The target is an HTH merR-type domain-containing protein from Streptomyces.

Target sequence: MARPGDRDLAHGREDADGNIWFTVAQAAAFTGRDRQTIYSWERRGHLDRNQAREDEHGRRIYSQQQIAAAERKARHNAAEAQRVAA

Starting nanobody (numbered sequentially, not by an antibody scheme): QVQLQESGGGLVQPGGSLRLSCAASGFTFSYYLMSWVRQAPGKGLEVVSDIYVNGRYKYYADSVRGRFTISRDNAKNTLYLQMNSLKPEDTAVYYCAKFFDSPDGGLGYYRGPGTQVTVSS

Modelled complex:
């Protein structure tokens, strides 16, 4: 399991065009979440596996924008629930 | 224990600027995504901006994009929000927030007591 907030993992990997890509472990570090949370975003459709690419080891990778958008979708749902309960 | 303390709010005229600060303690600040959220009178919470762990990726709500800038100083455990070209609709209590995964699979957050920003003639 990737350590939360690991600075090296949180940077992801930069491609030749300057885009940043993340494995699941790197996405967890980037967002400060557990790896299991990233898996839950996939199951709930916040993160679409069909939009993933593969790294040289066959691991799925997502763009920085994809991970950030999934994270915001998850937070939006939680903020709505807390607002109603208040 | 997580503690967050916002400061820097006040009364300002439209078009003015303010810089908010948030002092953080009780956790390893540099390991976490940090956010500014706000609540206008009679409205729900709105995520204004996020800064991710790598310190370079940032998110802004459409209503503030181009006017607000989030930043962090990990050496000082401090989060900032520079607010320029302020409008009356920016009037709200502003909170510094740290989101966390709850044990039951939901999402929670810590916040401070907030700082009031009022934009008025």
């Amino acid at each position: 399991m990737a350590r939360p907030g690991d600075r090296d993992l949180a940077h992801g990997r930069e491609d030749a065009d300057g885009n940043i890509w993340f494995t699941v472990a790197q996405a967890a570090a980037f967002t400060g979440r557990d790896r299991q949370t990233i898996y839950s975003w996939e199951r709930r459709g916040h993160l679409d596996r069909n939009q993933a690419r593969e790294d040289e080891h066959g691991r799925r990778i997502y763009s920085q924008q994809q991970i950030a958008a999934a994270e915001r979708k998850a937070r939006h749902n939680a903020a709505e629930a807390q607002r109603v309960a208040a | 224990q997580v503690q967050l303390q916002e400061s820097g709010g006040g009364l300002v005229q439209p078009g003015g600027s303010l810089r908010l600060s948030c002092a953080a303690s009780g956790f390893t600040f540099s390991y976490y995504l940090m956010s500014w959220v706000r609540q206008a009178p009679g409205k729900g919470l709105e995520v204004v901006s996020d800064i991710y762990v790598n310190g370079r990726y940032k998110y802004y709500a459409d209503s503030v994009r181009g006017r607000f800038t989030i930043s962090r100083d990990n050496a000082k455990n401090t989060l900032y929000l520079q607010m320029n070209s302020l409008k009356p609709e920016d009037t709200a209590v502003y909170y510094c927030a740290k989101f966390f995964d709850s044990p039951d699979g939901g999402l929670g957050y810590y916040r401070g007591p907030g700082t009031q920003v009022t934009v008025s003639s």

All structures and binding effects described here were predicted by computation, and none was measured.

## Design 1: Tyr57Gly

Swapping the binder's Tyr57, in CDR2, for glycine left the ranking about the same, so the starting sequence remained the working design. The tyrosine had rested against target Phe30, Gln64 and Ala68, whereas glycine only grazed Gln64. Nearby, binder Val53 and Asn54 lost hydrogen bonds to the target. Despite its contacts, the ring appeared dispensable.

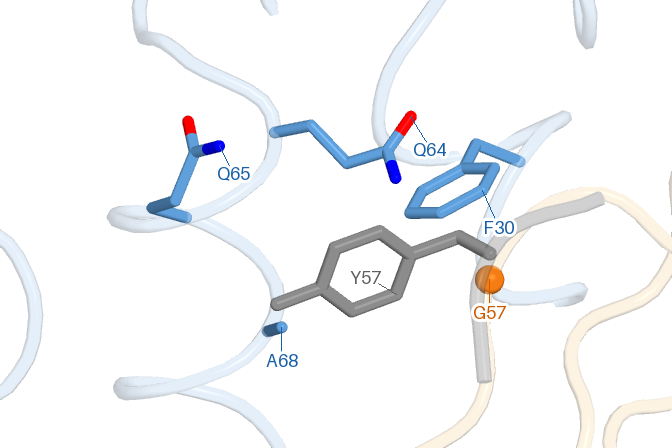
Tyr57Gly, with the old side chain in gray, the new residue in orange, and target Phe30, Gln64, Gln65 and Ala68 in blue. These views use one predicted model apiece and draw its polar contacts as dashes; the description keeps to bonds found in a majority of the models.

## Design 2: Tyr57Thr

Tyr57Thr also came out level and was not kept. The shorter threonine still reached target Phe30 but gave up Gln64 and Ala68. Together with the glycine result, this suggested that position 57 did not need a large side chain.

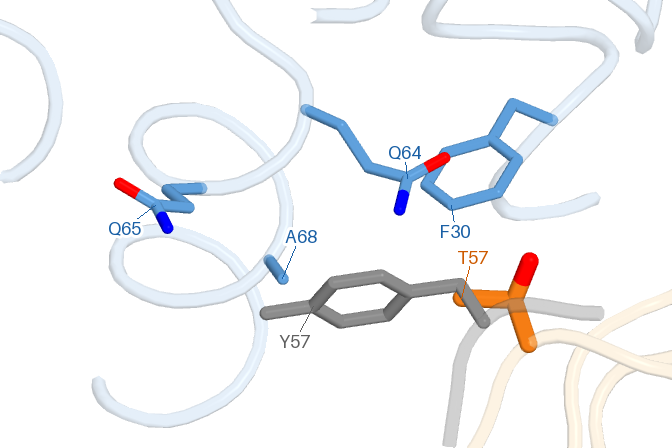
Tyr57Thr beside target Phe30, Gln64, Gln65 and Ala68.

## Design 3: Phe99Asp

Phe99Asp, in CDR3, ranked lower and was dropped. The phenylalanine had lain against target Arg75, and without it the complex could not be modelled reliably. Aspartate might seem a natural partner for arginine, but arginine also offers a hydrocarbon stem and a flat charged end, which an aromatic ring probably matched better here.

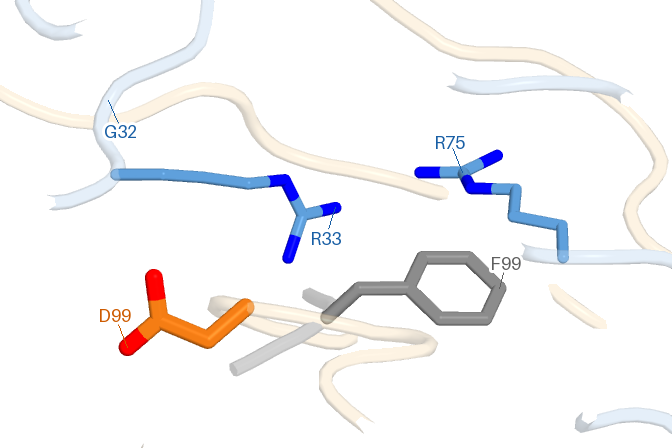
Phe99Asp with target Gly32, Arg33 and Arg75.

## Design 4: Tyr31Ser

The CDR1 swap Tyr31Ser made no appreciable difference to the ranking and was set aside. Tyrosine had touched Gly5, near the target's N-terminus, while serine made only glancing contact with target Gly32. The ring's contact apparently contributed little.

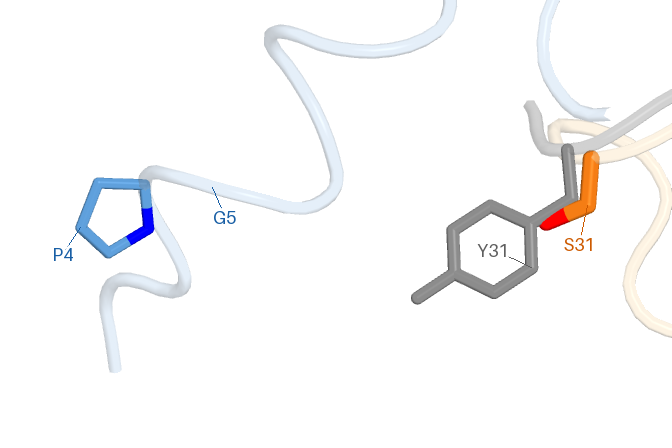
Tyr31Ser near target Pro4 and Gly5.

## Design 5: Tyr59Thr

With Tyr59Thr in CDR2, the prediction held steady and the working design stayed unchanged. Tyrosine had leaned on Arg72 in a target helix, whereas threonine only brushed Ala68, Arg72 and Arg75 along it. Small gains and losses elsewhere accompanied the swap, and the ring did not seem essential.

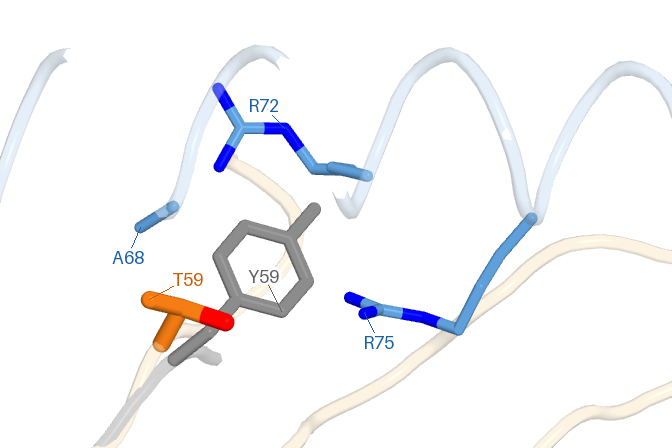
Tyr59Thr alongside target Ala68, Arg72 and Arg75.

## Design 6: Asp101Tyr

Asp101Tyr, in CDR3, brought a predicted loss and was discarded. Although close to the like-charged target Asp34, the aspartate had formed a salt bridge with target Arg33 and a hydrogen bond with Thr37. The variant had no dependable placement on the target. A bulky, neutral ring was plausibly a poor substitute in this polar patch.

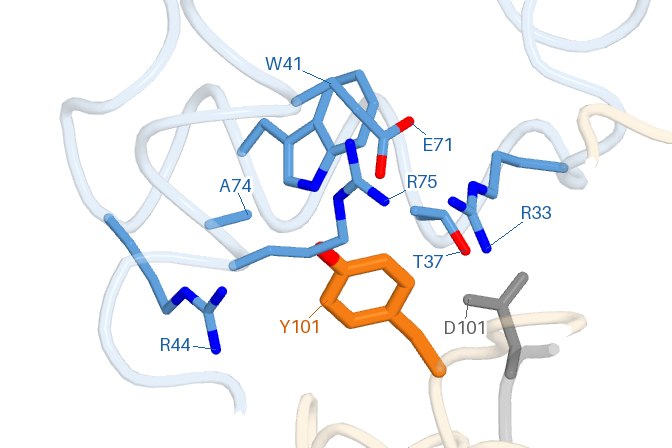
Asp101Tyr among target residues including Arg33, Thr37, Trp41 and Arg44.

## Design 7: Arg56Ile

Arg56Ile, in CDR2, came out ahead in the prediction and became the working design. Arginine had made no consistent target contact, and isoleucine merely skimmed target His11, so direct contacts explained little. Elsewhere, binder Ser35 gained a hydrogen bond to target Arg75, binder Asn54 lost its bond to target Gln64, and binder Asp101 no longer sat close to target Asp34. Removing a positive charge may have helped against this arginine-rich surface.

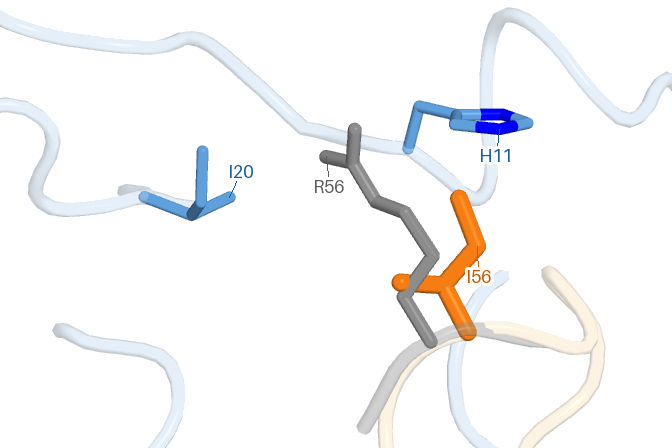
Arg56Ile with target His11 and Ile20.

## Design 8: Asp101Lys

Asp101Lys ranked lower than the new working design and was not retained. The aspartate's salt bridge to target Arg33 and hydrogen bond to Thr37 disappeared, and lysine found no lasting partner. A long, positive side chain presumably had little to gain beside an arginine, and hydrogen bonds gained by binder Tyr52 and Asn54 did not make up the difference.

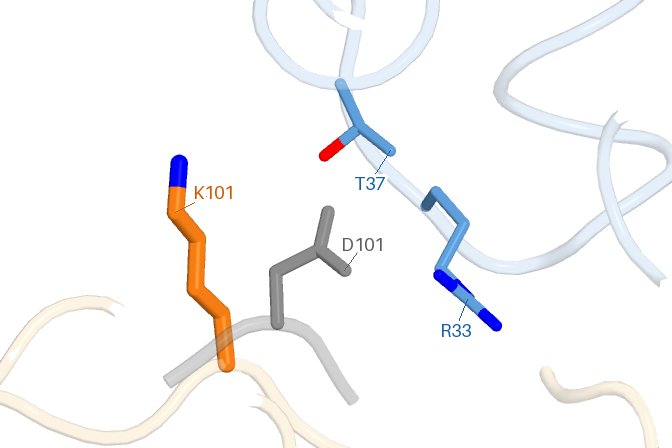
Asp101Lys with target Arg33 and Thr37.

## Design 9: Asn54Ser

Asn54Ser, in CDR2, produced a large predicted loss and was dropped. Asparagine had nestled against target His11 and Phe30, and the serine variant could not be placed with confidence. The hydrogen bond to target Gln64 was already absent in the working design, so asparagine's reach and flat amide shape probably mattered more than that bond.

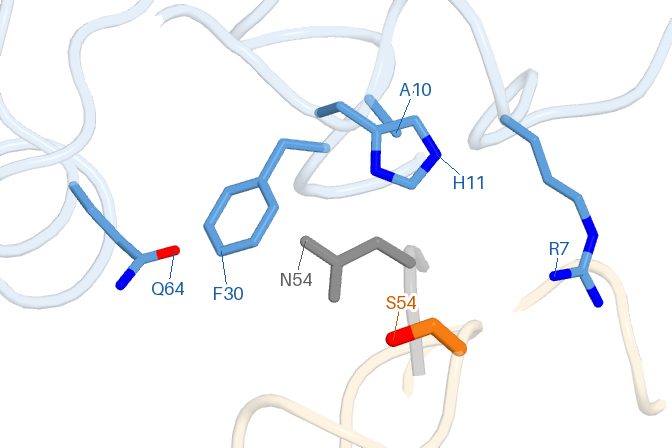
Asn54Ser with target Arg7, Ala10, His11, Phe30 and Gln64.

## Design 10: Asp50Arg

The CDR2 swap Asp50Arg fell far behind in the prediction and was discarded. Aspartate had formed a salt bridge with target Arg75, and the variant yielded no trustworthy complex. The likely cause was that a compact negative partner had become a larger positive group, replacing attraction with repulsion and perhaps crowding.

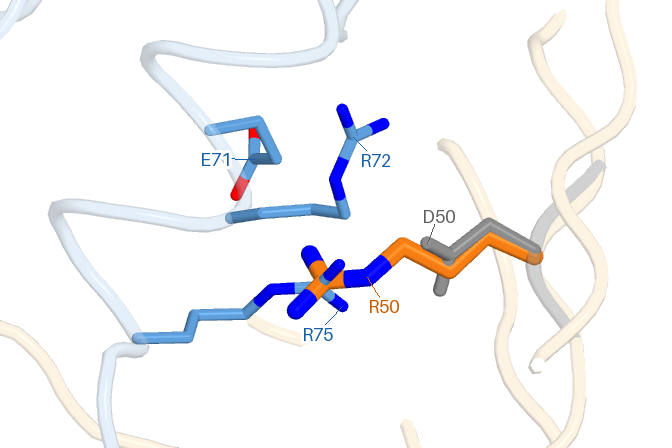
Asp50Arg laid onto the earlier design's pose, with target Glu71, Arg72 and Arg75.

## Design 11: Asp101Gly

Asp101Gly ranked far lower, leaving the working design as it was. Glycine had no side chain to engage target Arg33 or Thr37, and the modelled binding arrangement became uncertain. Tyrosine, lysine and glycine had all fallen short, pointing to a need for aspartate's short, acidic group. Added loop flexibility may explain why glycine fared worst.

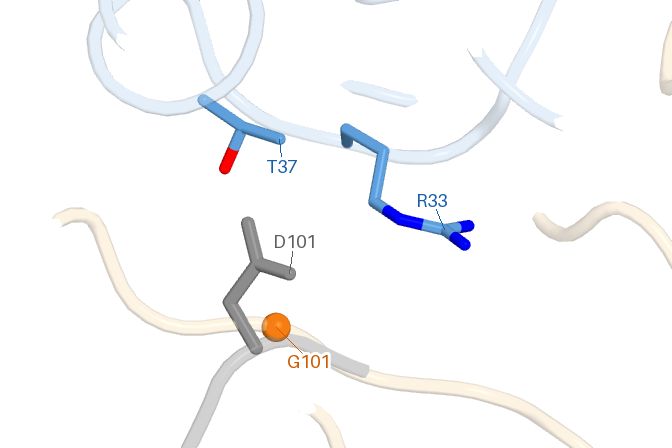
Asp101Gly beside target Arg33 and Thr37.

## Design 12: Tyr109Met

Tyr109Met, in CDR3, gave a predicted gain and was carried forward with Arg56Ile. In the preceding working design, tyrosine had lain along target Ala81, Gln82 and Arg83, with main-chain hydrogen bonds to Gln82 and Val84. Methionine made only light contact with target Ala78, Ala79, Ala81 and Gln82, so the local contacts did not account for the gain.

Farther away, binder Leu33 gained a main-chain hydrogen bond with target Thr31, binder Asn54 bonded to the backbone of target Ala10, and binder Val47 met target Arg75. The slimmer, more flexible methionine may have let the rest of the interface settle.

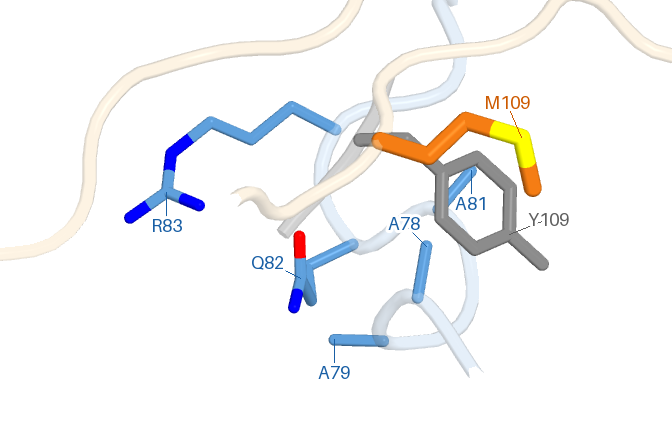
Tyr109Met with target Ala78, Ala79, Ala81, Gln82 and Arg83.

## Design 13: Phe100Val

Phe100Val, in CDR3, ranked on a par with the working design and was not adopted. Both side chains made only marginal contact with target Arg33. Unlike its binder neighbour Phe99, this phenylalanine seemed to have little interface role to lose.

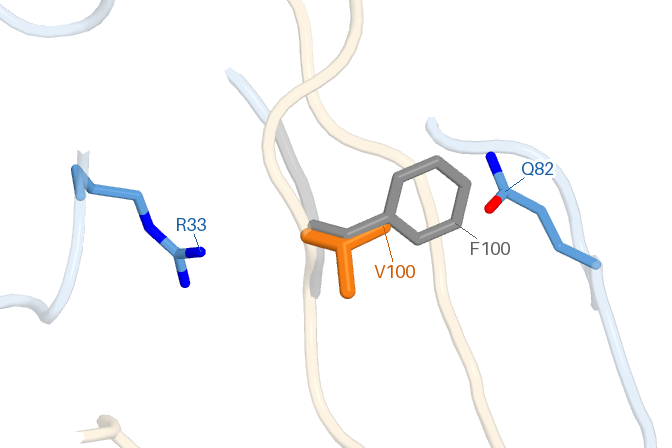
Phe100Val with target Arg33 and Gln82.

## Design 14: Tyr31Asn

The ranking hardly moved with Tyr31Asn, and the swap was not kept. Asparagine preserved tyrosine's contact with target Gly5, added a main-chain hydrogen bond to it and reached target Pro4. Among other shifts, binder Asn54 lost its bond to target Ala10. As with serine, changing the contacts at position 31 had little net effect.

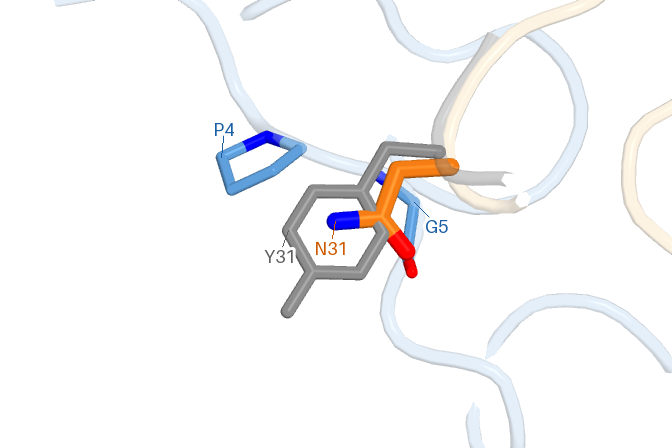
Tyr31Asn beside target Pro4 and Gly5.

## Design 15: Tyr59Glu

Tyr59Glu ranked higher and joined Arg56Ile/Tyr109Met in the working design. Glutamate kept tyrosine's packing against target Arg72 and added salt bridges to Arg72 and Arg75. Because threonine had made no difference here, albeit in an earlier background, the benefit probably came from the negative charge rather than removal of the ring. Binder Leu33, Asp50 and Tyr52 also gained contacts along that target helix, although binder Asp101 lost its salt bridge to target Arg33.

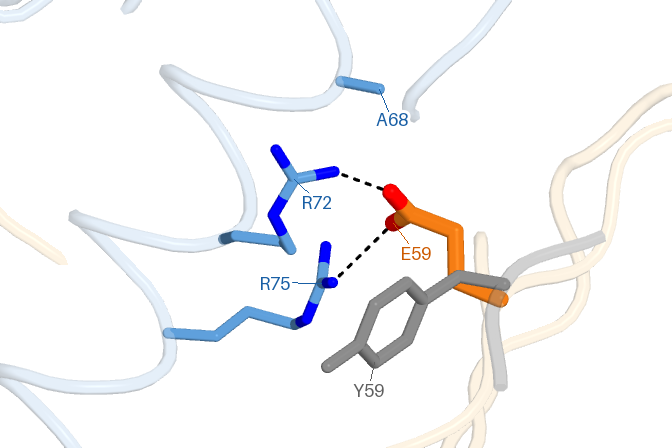
Tyr59Glu alongside target Ala68, Arg72 and Arg75.

## Design 16: Val53Ile

Val53Ile, in CDR2, came out far behind in the prediction and was dropped. Valine had fitted against target Ala10, Phe30 and Thr31, with a main-chain hydrogen bond to Phe30. Isoleucine kept only the Ala10 contact, and binder Leu33 lost its backbone bond to target Thr31. The extra carbon was probably too much for a snug site, pushing the backbones apart.

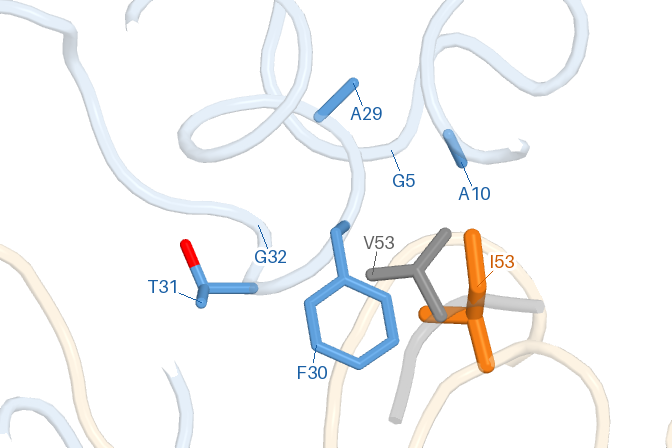
Val53Ile among target residues including Ala10, Phe30 and Thr31.

## What the predictions favor

The best design overall was Arg56Ile/Tyr59Glu/Tyr109Met, which ranked far higher than the start and had a confidently predicted interface.

Final sequence: QVQLQESGGGLVQPGGSLRLSCAASGFTFSYYLMSWVRQAPGKGLEVVSDIYVNGIYKEYADSVRGRFTISRDNAKNTLYLQMNSLKPEDTAVYYCAKFFDSPDGGLGMYRGPGTQVTVSS

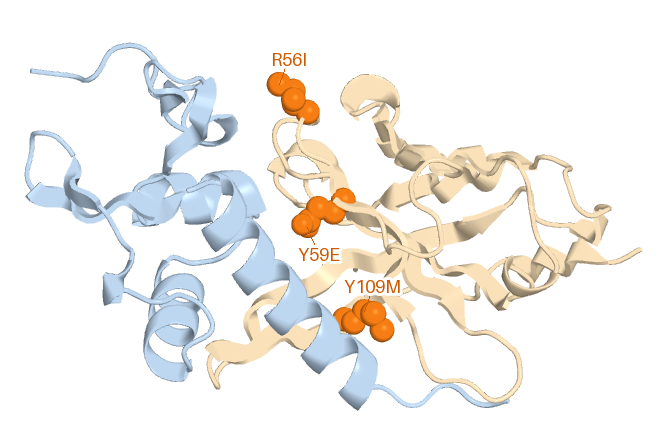
The whole final complex, with the target in pale blue, the binder in pale orange and the side chains that differ from the start as orange spheres.

Opposite the target helix bearing Arg72 and Arg75, the predictions favored acidic side chains at binder positions 50 and 59, with phenylalanine at 99 lying against Arg75. Around target Ala10, His11, Phe30 and Thr31, they favored a close fit from binder Val53 and Asn54. Binder Leu33 and Tyr52 spanned both patches, though neither was varied. At binder position 101, aspartate was preferred, and in the final model it still touched target Arg33 and hydrogen-bonded to Thr37 and the backbone of Asp34.

At the binder's more lightly engaged positions, isoleucine was favored over arginine at 56 and methionine over tyrosine at 109, while 31, 57 and 100 tolerated the smaller residues tried. The predictions argued against placing a positive charge at 50, replacing Asp101, trading the ring at 99 for an acid, or making even modest size changes at 53 and 54.